Interviewer: We start with a 66-residue minibinder against SsgA, a Streptomyces sporulation and cell division protein from Geodermatophilaceae.

The target sequence, possibly a single domain, is: MAHGSTSRYSCPLTLQLIGPRSWTEVPALLSYEAADPFAVRITFGDVAGPEAADDGVTWLVGRDLLRVGMDRPAGDGDVRVWPASATADVLFLHLRAPSGEALFELSRATLSAFLRETEALVPVGSEAAVLDLDDELTVLLSNGGADPTGR

The starting binder is: SKRMVIAFVNYKGENLIFFFEVEEELVEDEDDEELREYLREKLKERGYDPDLIEMTIAKNVNEARQ

Co-folded model of the target and the binder:
Amino acid sequence: MAHGSTSRYSCPLTLQLIGPRSWTEVPALLSYEAADPFAVRITFGDVAGPEAADDGVTWLVGRDLLRVGMDRPAGDGDVRVWPASATADVLFLHLRAPSGEALFELSRATLSAFLRETEALVPVGSEAAVLDLDDELTVLLSNGGADPTGR
Amino acid sequence: SKRMVIAFVNYKGENLIFFFEVEEELVEDEDDEELREYLREKLKERGYDPDLIEMTIAKNVNEARQ
């Protein structure tokens, strides 16, 4: 029986939606699970607490995309992140869908703190090793007579 | 007058973003159920099955001027 690979970290975040004549605060939750080590979840909505991540609409974003986006433009498609300036505490987050787009501001310091917490769970560069361990555990659990040709 | 709202939608596993202009009176209620039903109906008019819509609404925040 596999144990202890379900570590999670969640952090509430307020996004500032940029409109042509107004702004809107959009509550969100950043979530990370060590079992899915390359991805960060952004769940939109009026969520509270670490369990609320499944109550709203969720976007998946690469952890490395967010890390790079804090320093220079990152992403090419549905999610893009870039700093407002080289030293500002403001990042832009651009979400694109077939139906429309949204541009947000968020705190660089808040994202940086979140990413540091995720790195305590799975260090940068160790993401593949986490997946390989899960594969090894699956192989070990199945090898009581299994053909070794499986991957 | 009208206000802008955003609907973050998941439909059959696909993330969508919609912008709607709605009457301000509909946005002022603390309970979003009337607004949610209105937007779900608007999406139904656009061909989305309302039973398959997961929706989170973000309202445009206006500063109190009084």

How does it sit?

Designer: It presents three strands. On the first, Phe8 rests against target Val26, Phe44, Val57 and Phe104. On the second, Asn15 hydrogen-bonds to the backbone of target Thr58, and Ile17 lies against target Trp59, Leu95 and Glu101. On the third, Thr56 meets target Phe44 and Gly45, while Asn60 hydrogen-bonds to target Ser22 and Thr24.

All structures and effects on binding here are computed predictions, not measurements. Each candidate is built on and compared with the template, meaning the best design so far.

Interviewer: What do the binder substitutions Asn10Lys, Leu16Lys and Phe19Tyr do together?

Designer: The candidate ranks lower. In the template, Asn10 touches target Val57, Leu16 target Ser99, and Phe19 target Glu101 and Ala102. The candidate has no reliable placement, so the effects of the added charges and the tyrosine hydroxyl cannot be separated.

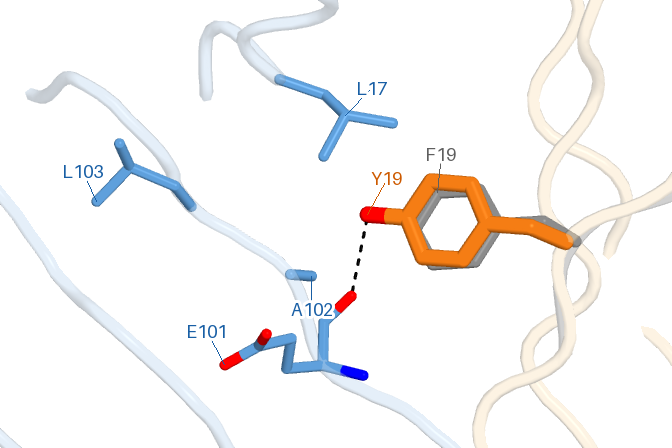
Phe19Tyr is shown near target Leu17, Glu101 and Ala102, with the old side chain gray, the new one orange and target residues blue. These views use one predicted model apiece and draw its polar contacts as dashes; the discussion ignores those that don't recur across predictions.

Interviewer: And Asn15Asp, Lys59Tyr and Asn60His?

Designer: They underperform in silico. Both asparagines make hydrogen bonds in the template, whereas Lys59 only grazes target Thr24. Disturbing those bonds may be the cost, but the new arrangement is too uncertain to tell.

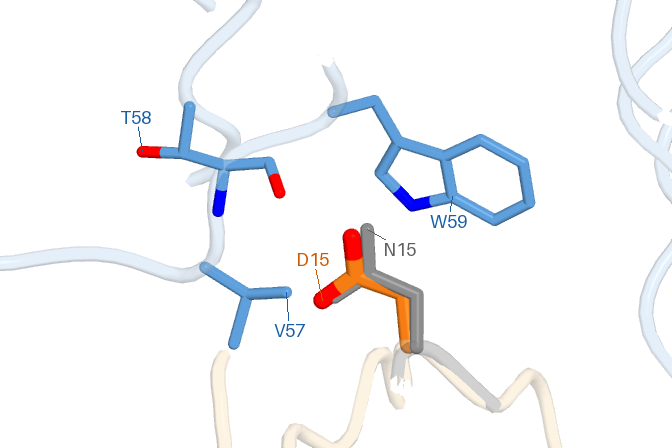
Asn15Asp is overlaid on the earlier design's pose beside target Val57, Thr58 and Trp59.

Interviewer: What about Leu16Ile alone?

Designer: It ranks lower. Leucine rests on Ser99 in a target loop, and with isoleucine the binder's position becomes unclear. Both are hydrophobic and equal in size, so branching next to the backbone may be what fits poorly.

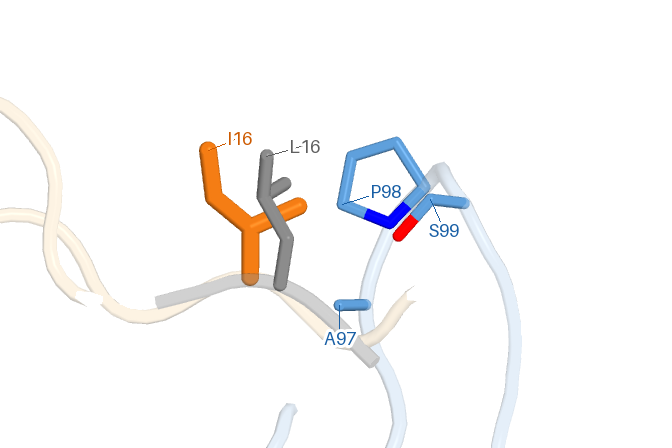
Leu16Ile appears beside target Ala97, Pro98 and Ser99.

Interviewer: How does Ile57Val with Asn60Ser fare?

Designer: It ranks higher and becomes the template. On the third strand, Val57 brushes target Gly45, where isoleucine had no consistent contact. Ser60 gives up asparagine's hydrogen bonds and only grazes target Thr24. Binder Val61 gains contact with target Glu25, while binder Asn10 loses its packing on target Val57. Smaller side chains may let the strand settle differently, though the contacts do not clearly explain the gain.

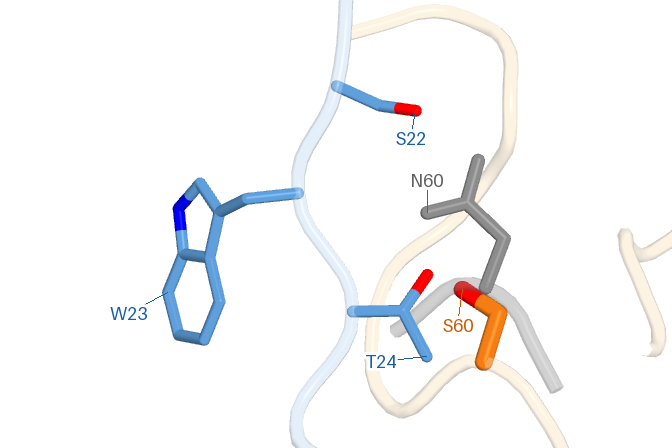
Asn60Ser is drawn with target Ser22, Trp23 and Thr24.

Interviewer: What happens with Ile6Lys?

Designer: That ranks far lower. Ile6, on the first strand, lightly touches target Leu17, Val26, Ala102 and Phe104, all nonpolar. Lysine yields no dependable complex, plausibly because its charge would have to shed water with no partner to compensate.

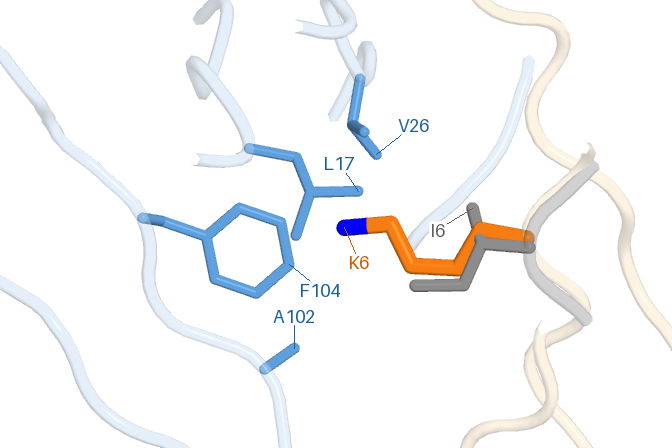
Ile6Lys is laid onto the earlier design's pose among target Leu17, Val26, Ala102 and Phe104.

Interviewer: And Ser60Thr with Asn62Arg?

Designer: The ranking is about level, so the template stays. Thr60 skims target Ser22 as well as Thr24, and loop position 62 makes no lasting contact either way. Elsewhere the binder gains packing on target Glu101 and loses some on target Val26 and Leu17.

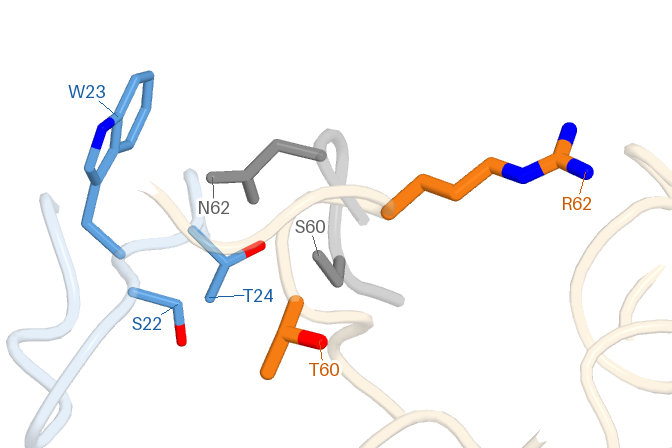
Ser60Thr and Asn62Arg are shown with target Ser22, Trp23 and Thr24.

Interviewer: What of Phe8Glu, Leu16Ile and Gln66Phe?

Designer: This candidate underperforms heavily in silico and cannot be placed with confidence. Swapping the Phe8 ring for a carboxylate against the target's hydrophobic patch is a likely cause. However, Leu16Ile, beside target Pro98 and Ser99, is already unfavorable alone, so the blame is not isolated. Binder Gln66 has no regular contact to lose.

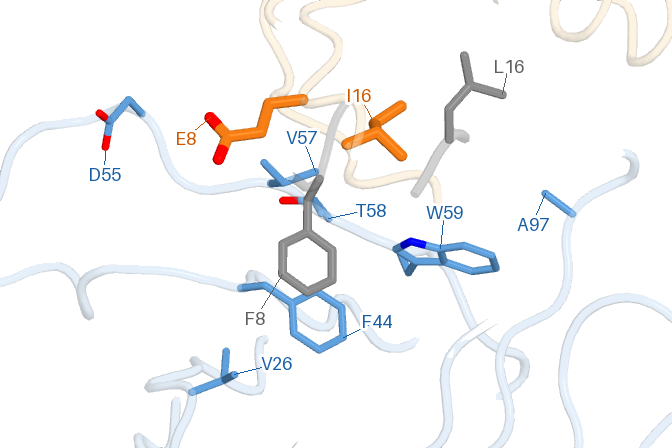
Phe8Glu and Leu16Ile appear with target residues including Val26, Phe44, Val57 and Trp59.

Interviewer: How about Glu54Lys and Thr56Val?

Designer: They outperform the template in silico, and both carry forward. Glu54 only grazes target Val57, whereas Lys54 hydrogen-bonds to the backbone of target Asp54 and Gly56 and lies against Asp55. Val56 loses threonine's hydrogen bond to the backbone of target Val57, but its packing extends from target Phe44 to Gly45, Gly56 and Val57. A positive charge probably suits the acidic stretch, and valine the largely nonpolar surface. Either could account for the gain.

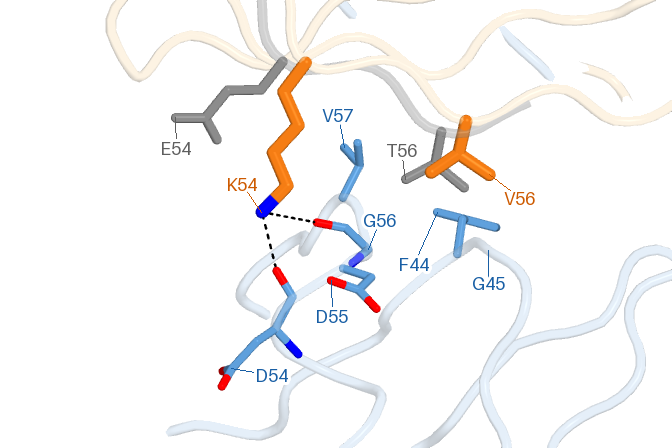
Thr56Val and Glu54Lys are drawn with target Phe44, Gly45 and Asp54 through Val57.

Interviewer: What does Asn15Val do?

Designer: It ranks much lower, with no trustworthy pose. Asn15 lies on target Trp59 while bonding to the backbone of target Thr58. Valine's side chain can pack but cannot hydrogen-bond, which suggests that the bond matters.

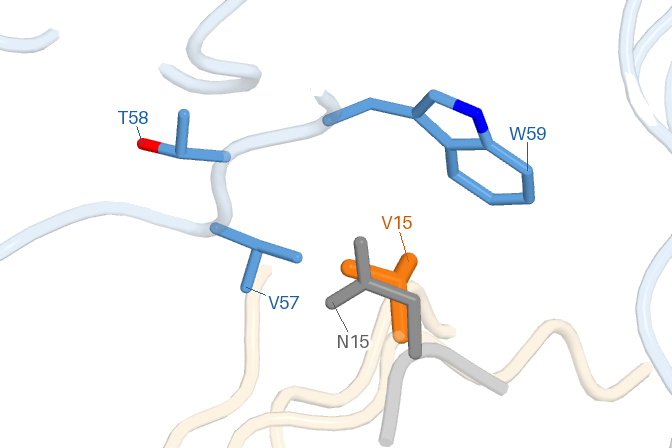
Asn15Val is shown beside target Val57, Thr58 and Trp59.

Interviewer: And Phe18Tyr with Lys59Leu?

Designer: It roughly ties with the template and is not kept. Either ring at position 18 rests on target Ser99. Lys59 skims target Trp23, while Leu59 pairs its backbone with target Thr24. Binder Glu63 gains a hydrogen bond to target Ser22, but binder Lys54 loses its bond to target Asp54, so the changes may cancel.

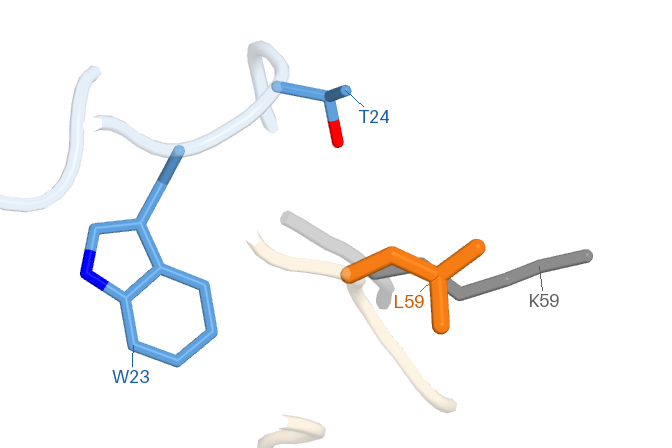
Lys59Leu appears next to target Trp23 and Thr24.

Interviewer: What about Asn15Asp by itself?

Designer: It falls far below the template in rank, and its placement is unresolved. Aspartate has nearly asparagine's shape, but it is charged and lacks the amide's hydrogen-bond donor. Together with the valine result, this suggests that the backbone of target Thr58 needs a donor here.

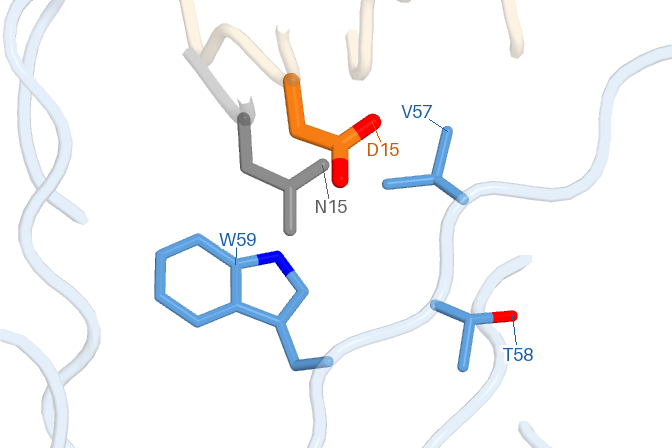
Asn15Asp is drawn with target Val57, Thr58 and Trp59.

Interviewer: And Leu16Asp?

Designer: This one ranks higher and is the new template. Aspartate keeps leucine's contact with target Pro98 and Ser99 and adds hydrogen bonds to that serine's backbone and side chain. Binder Ile17 loses its backbone bond to the same serine, while binder Lys59 gains one to target Thr24. The target loop seems to favor a short polar partner over leucine or isoleucine.

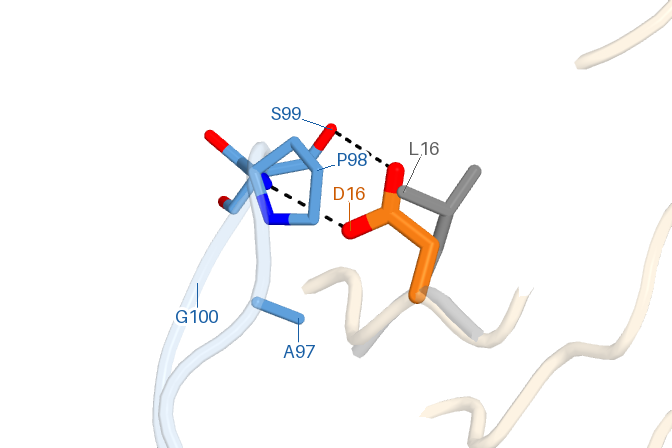
Leu16Asp is shown against target Ala97, Pro98, Ser99 and Gly100.

Interviewer: How do Val5Lys and Asn10Gln fare?

Designer: They underperform by a wide margin in silico. In the template's first strand, Val5 just reaches target Trp23 and Asn10 touches target Val57. No credible complex emerges for the candidate, and those modest contacts do not explain so large a drop.

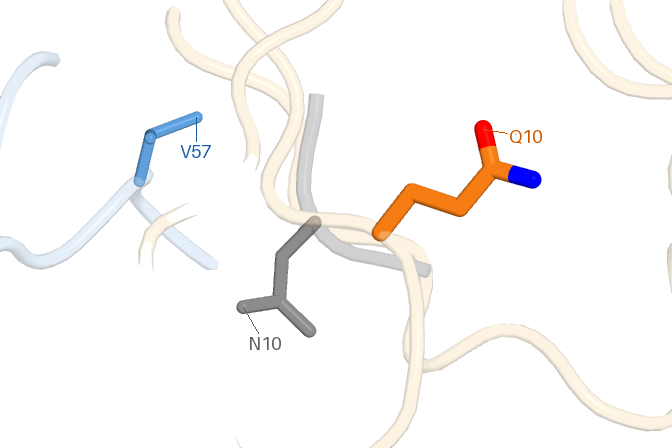
Asn10Gln appears beside target Val57.

Interviewer: What about Ile6Leu, Val61Arg and Asn62Arg?

Designer: The candidate ranks higher, and all three enter the template. Leu6 keeps isoleucine's contacts with target Leu17 and Trp23. Arg61, in a loop, retains valine's backbone pairing with target Ser22 and its packing along Ser22 to Thr24, adding hydrogen bonds to target Ser22 and the Trp23 backbone. Position 62 still has no stable partner. Binder Phe8 also shifts its packing from target Ala102 toward Val26, Phe44 and Val57. The new bonds are a plausible reason, but no substitution is isolated.

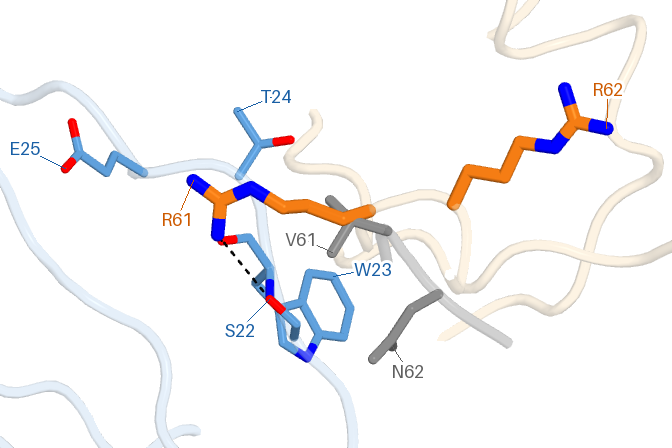
Val61Arg and Asn62Arg are drawn with target Ser22, Trp23, Thr24 and Glu25.

Interviewer: And Ile17Lys?

Designer: It ranks far lower. Ile17 nestles among target Trp59, Leu95 and Ala97 and pairs its backbone with target Gly100. With lysine the binder finds no convincing position, probably because this hydrophobic site tolerates a charge poorly.

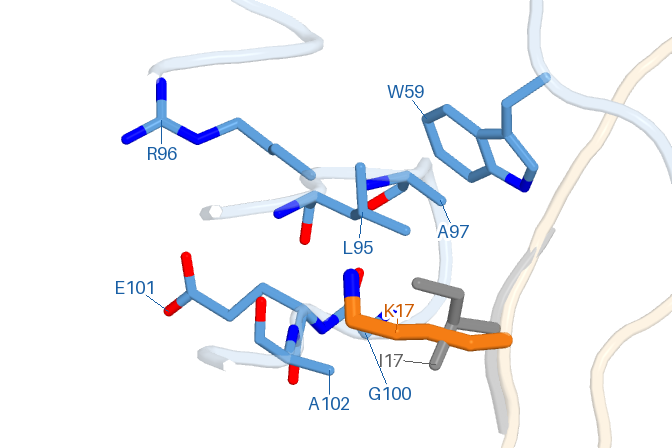
Ile17Lys is overlaid on the earlier design's pose near target Trp59, Leu95, Ala97 and Gly100.

Interviewer: What comes of Asn15Leu, Phe19Thr and Arg61Tyr?

Designer: Together they rank lower. Leu15 touches target Thr58 and Trp59 without asparagine's hydrogen bond. Thr19 loses the ring's contact with target Trp23. Tyr61 keeps the packing and the backbone pairing with target Ser22, but lacks arginine's additional bonds. Any of these losses could contribute.

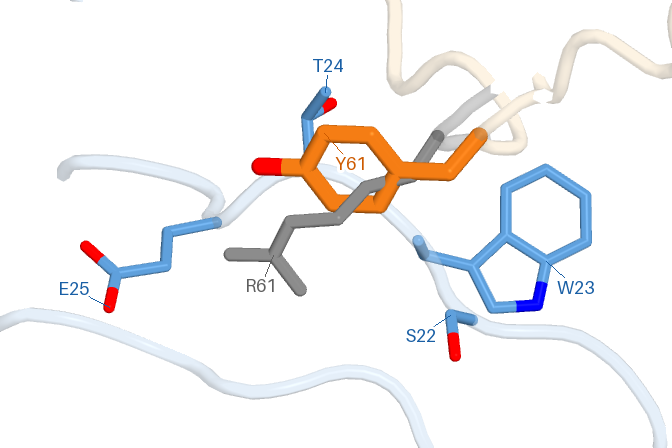
Arg61Tyr is shown with target Ser22, Trp23, Thr24 and Glu25.

Interviewer: And Lys2Arg with Asn10Arg?

Designer: The ranking hardly moves, and neither is adopted. Position 2 grazes target Arg21 either way. Arg10 lies more fully against target Val57 than asparagine does, but binder Glu63 loses its salt bridge to target Arg21, perhaps offsetting that.

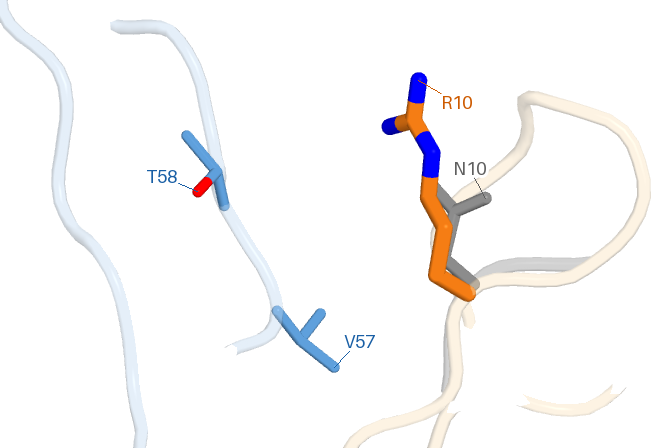
Asn10Arg appears near target Val57 and Thr58.

Interviewer: Which design is best overall?

Designer: The one carrying Ile6Leu, Leu16Asp, Glu54Lys, Thr56Val, Ile57Val, Asn60Ser, Val61Arg and Asn62Arg. It ranks far higher than the start, and its interface is predicted with confidence.

Its sequence is: SKRMVLAFVNYKGENDIFFFEVEEELVEDEDDEELREYLREKLKERGYDPDLIKMVVAKSRREARQ

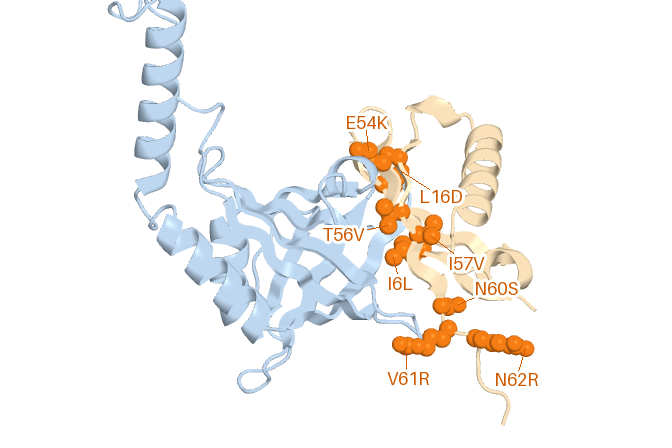
The whole final complex shows the target in pale blue and the binder in pale orange, with side chains that differ from the start as orange spheres.

Interviewer: So what does this target want from a binder?

Designer: The predictions favor a hydrophobic center: leucine or isoleucine at binder position 6 against target Leu17 and Trp23, binder Phe8 on the patch around target Phe44, and binder Ile17 against target Trp59 and Leu95. Binder Phe19 and Val56 extend that surface.

Around it, they favor specific polar partners: the amide of binder Asn15 for the target Thr58 backbone, and binder Asp16 for target Ser99. Binder Lys54 near target Asp54 and binder Arg61 along target Ser22 and Trp23 also appear to fit, though their support comes from combined substitutions.

They disfavor lysine at binder positions 6 and 17, isoleucine at 16, probably a charge at 8, and side chains at 15 that cannot donate a hydrogen bond.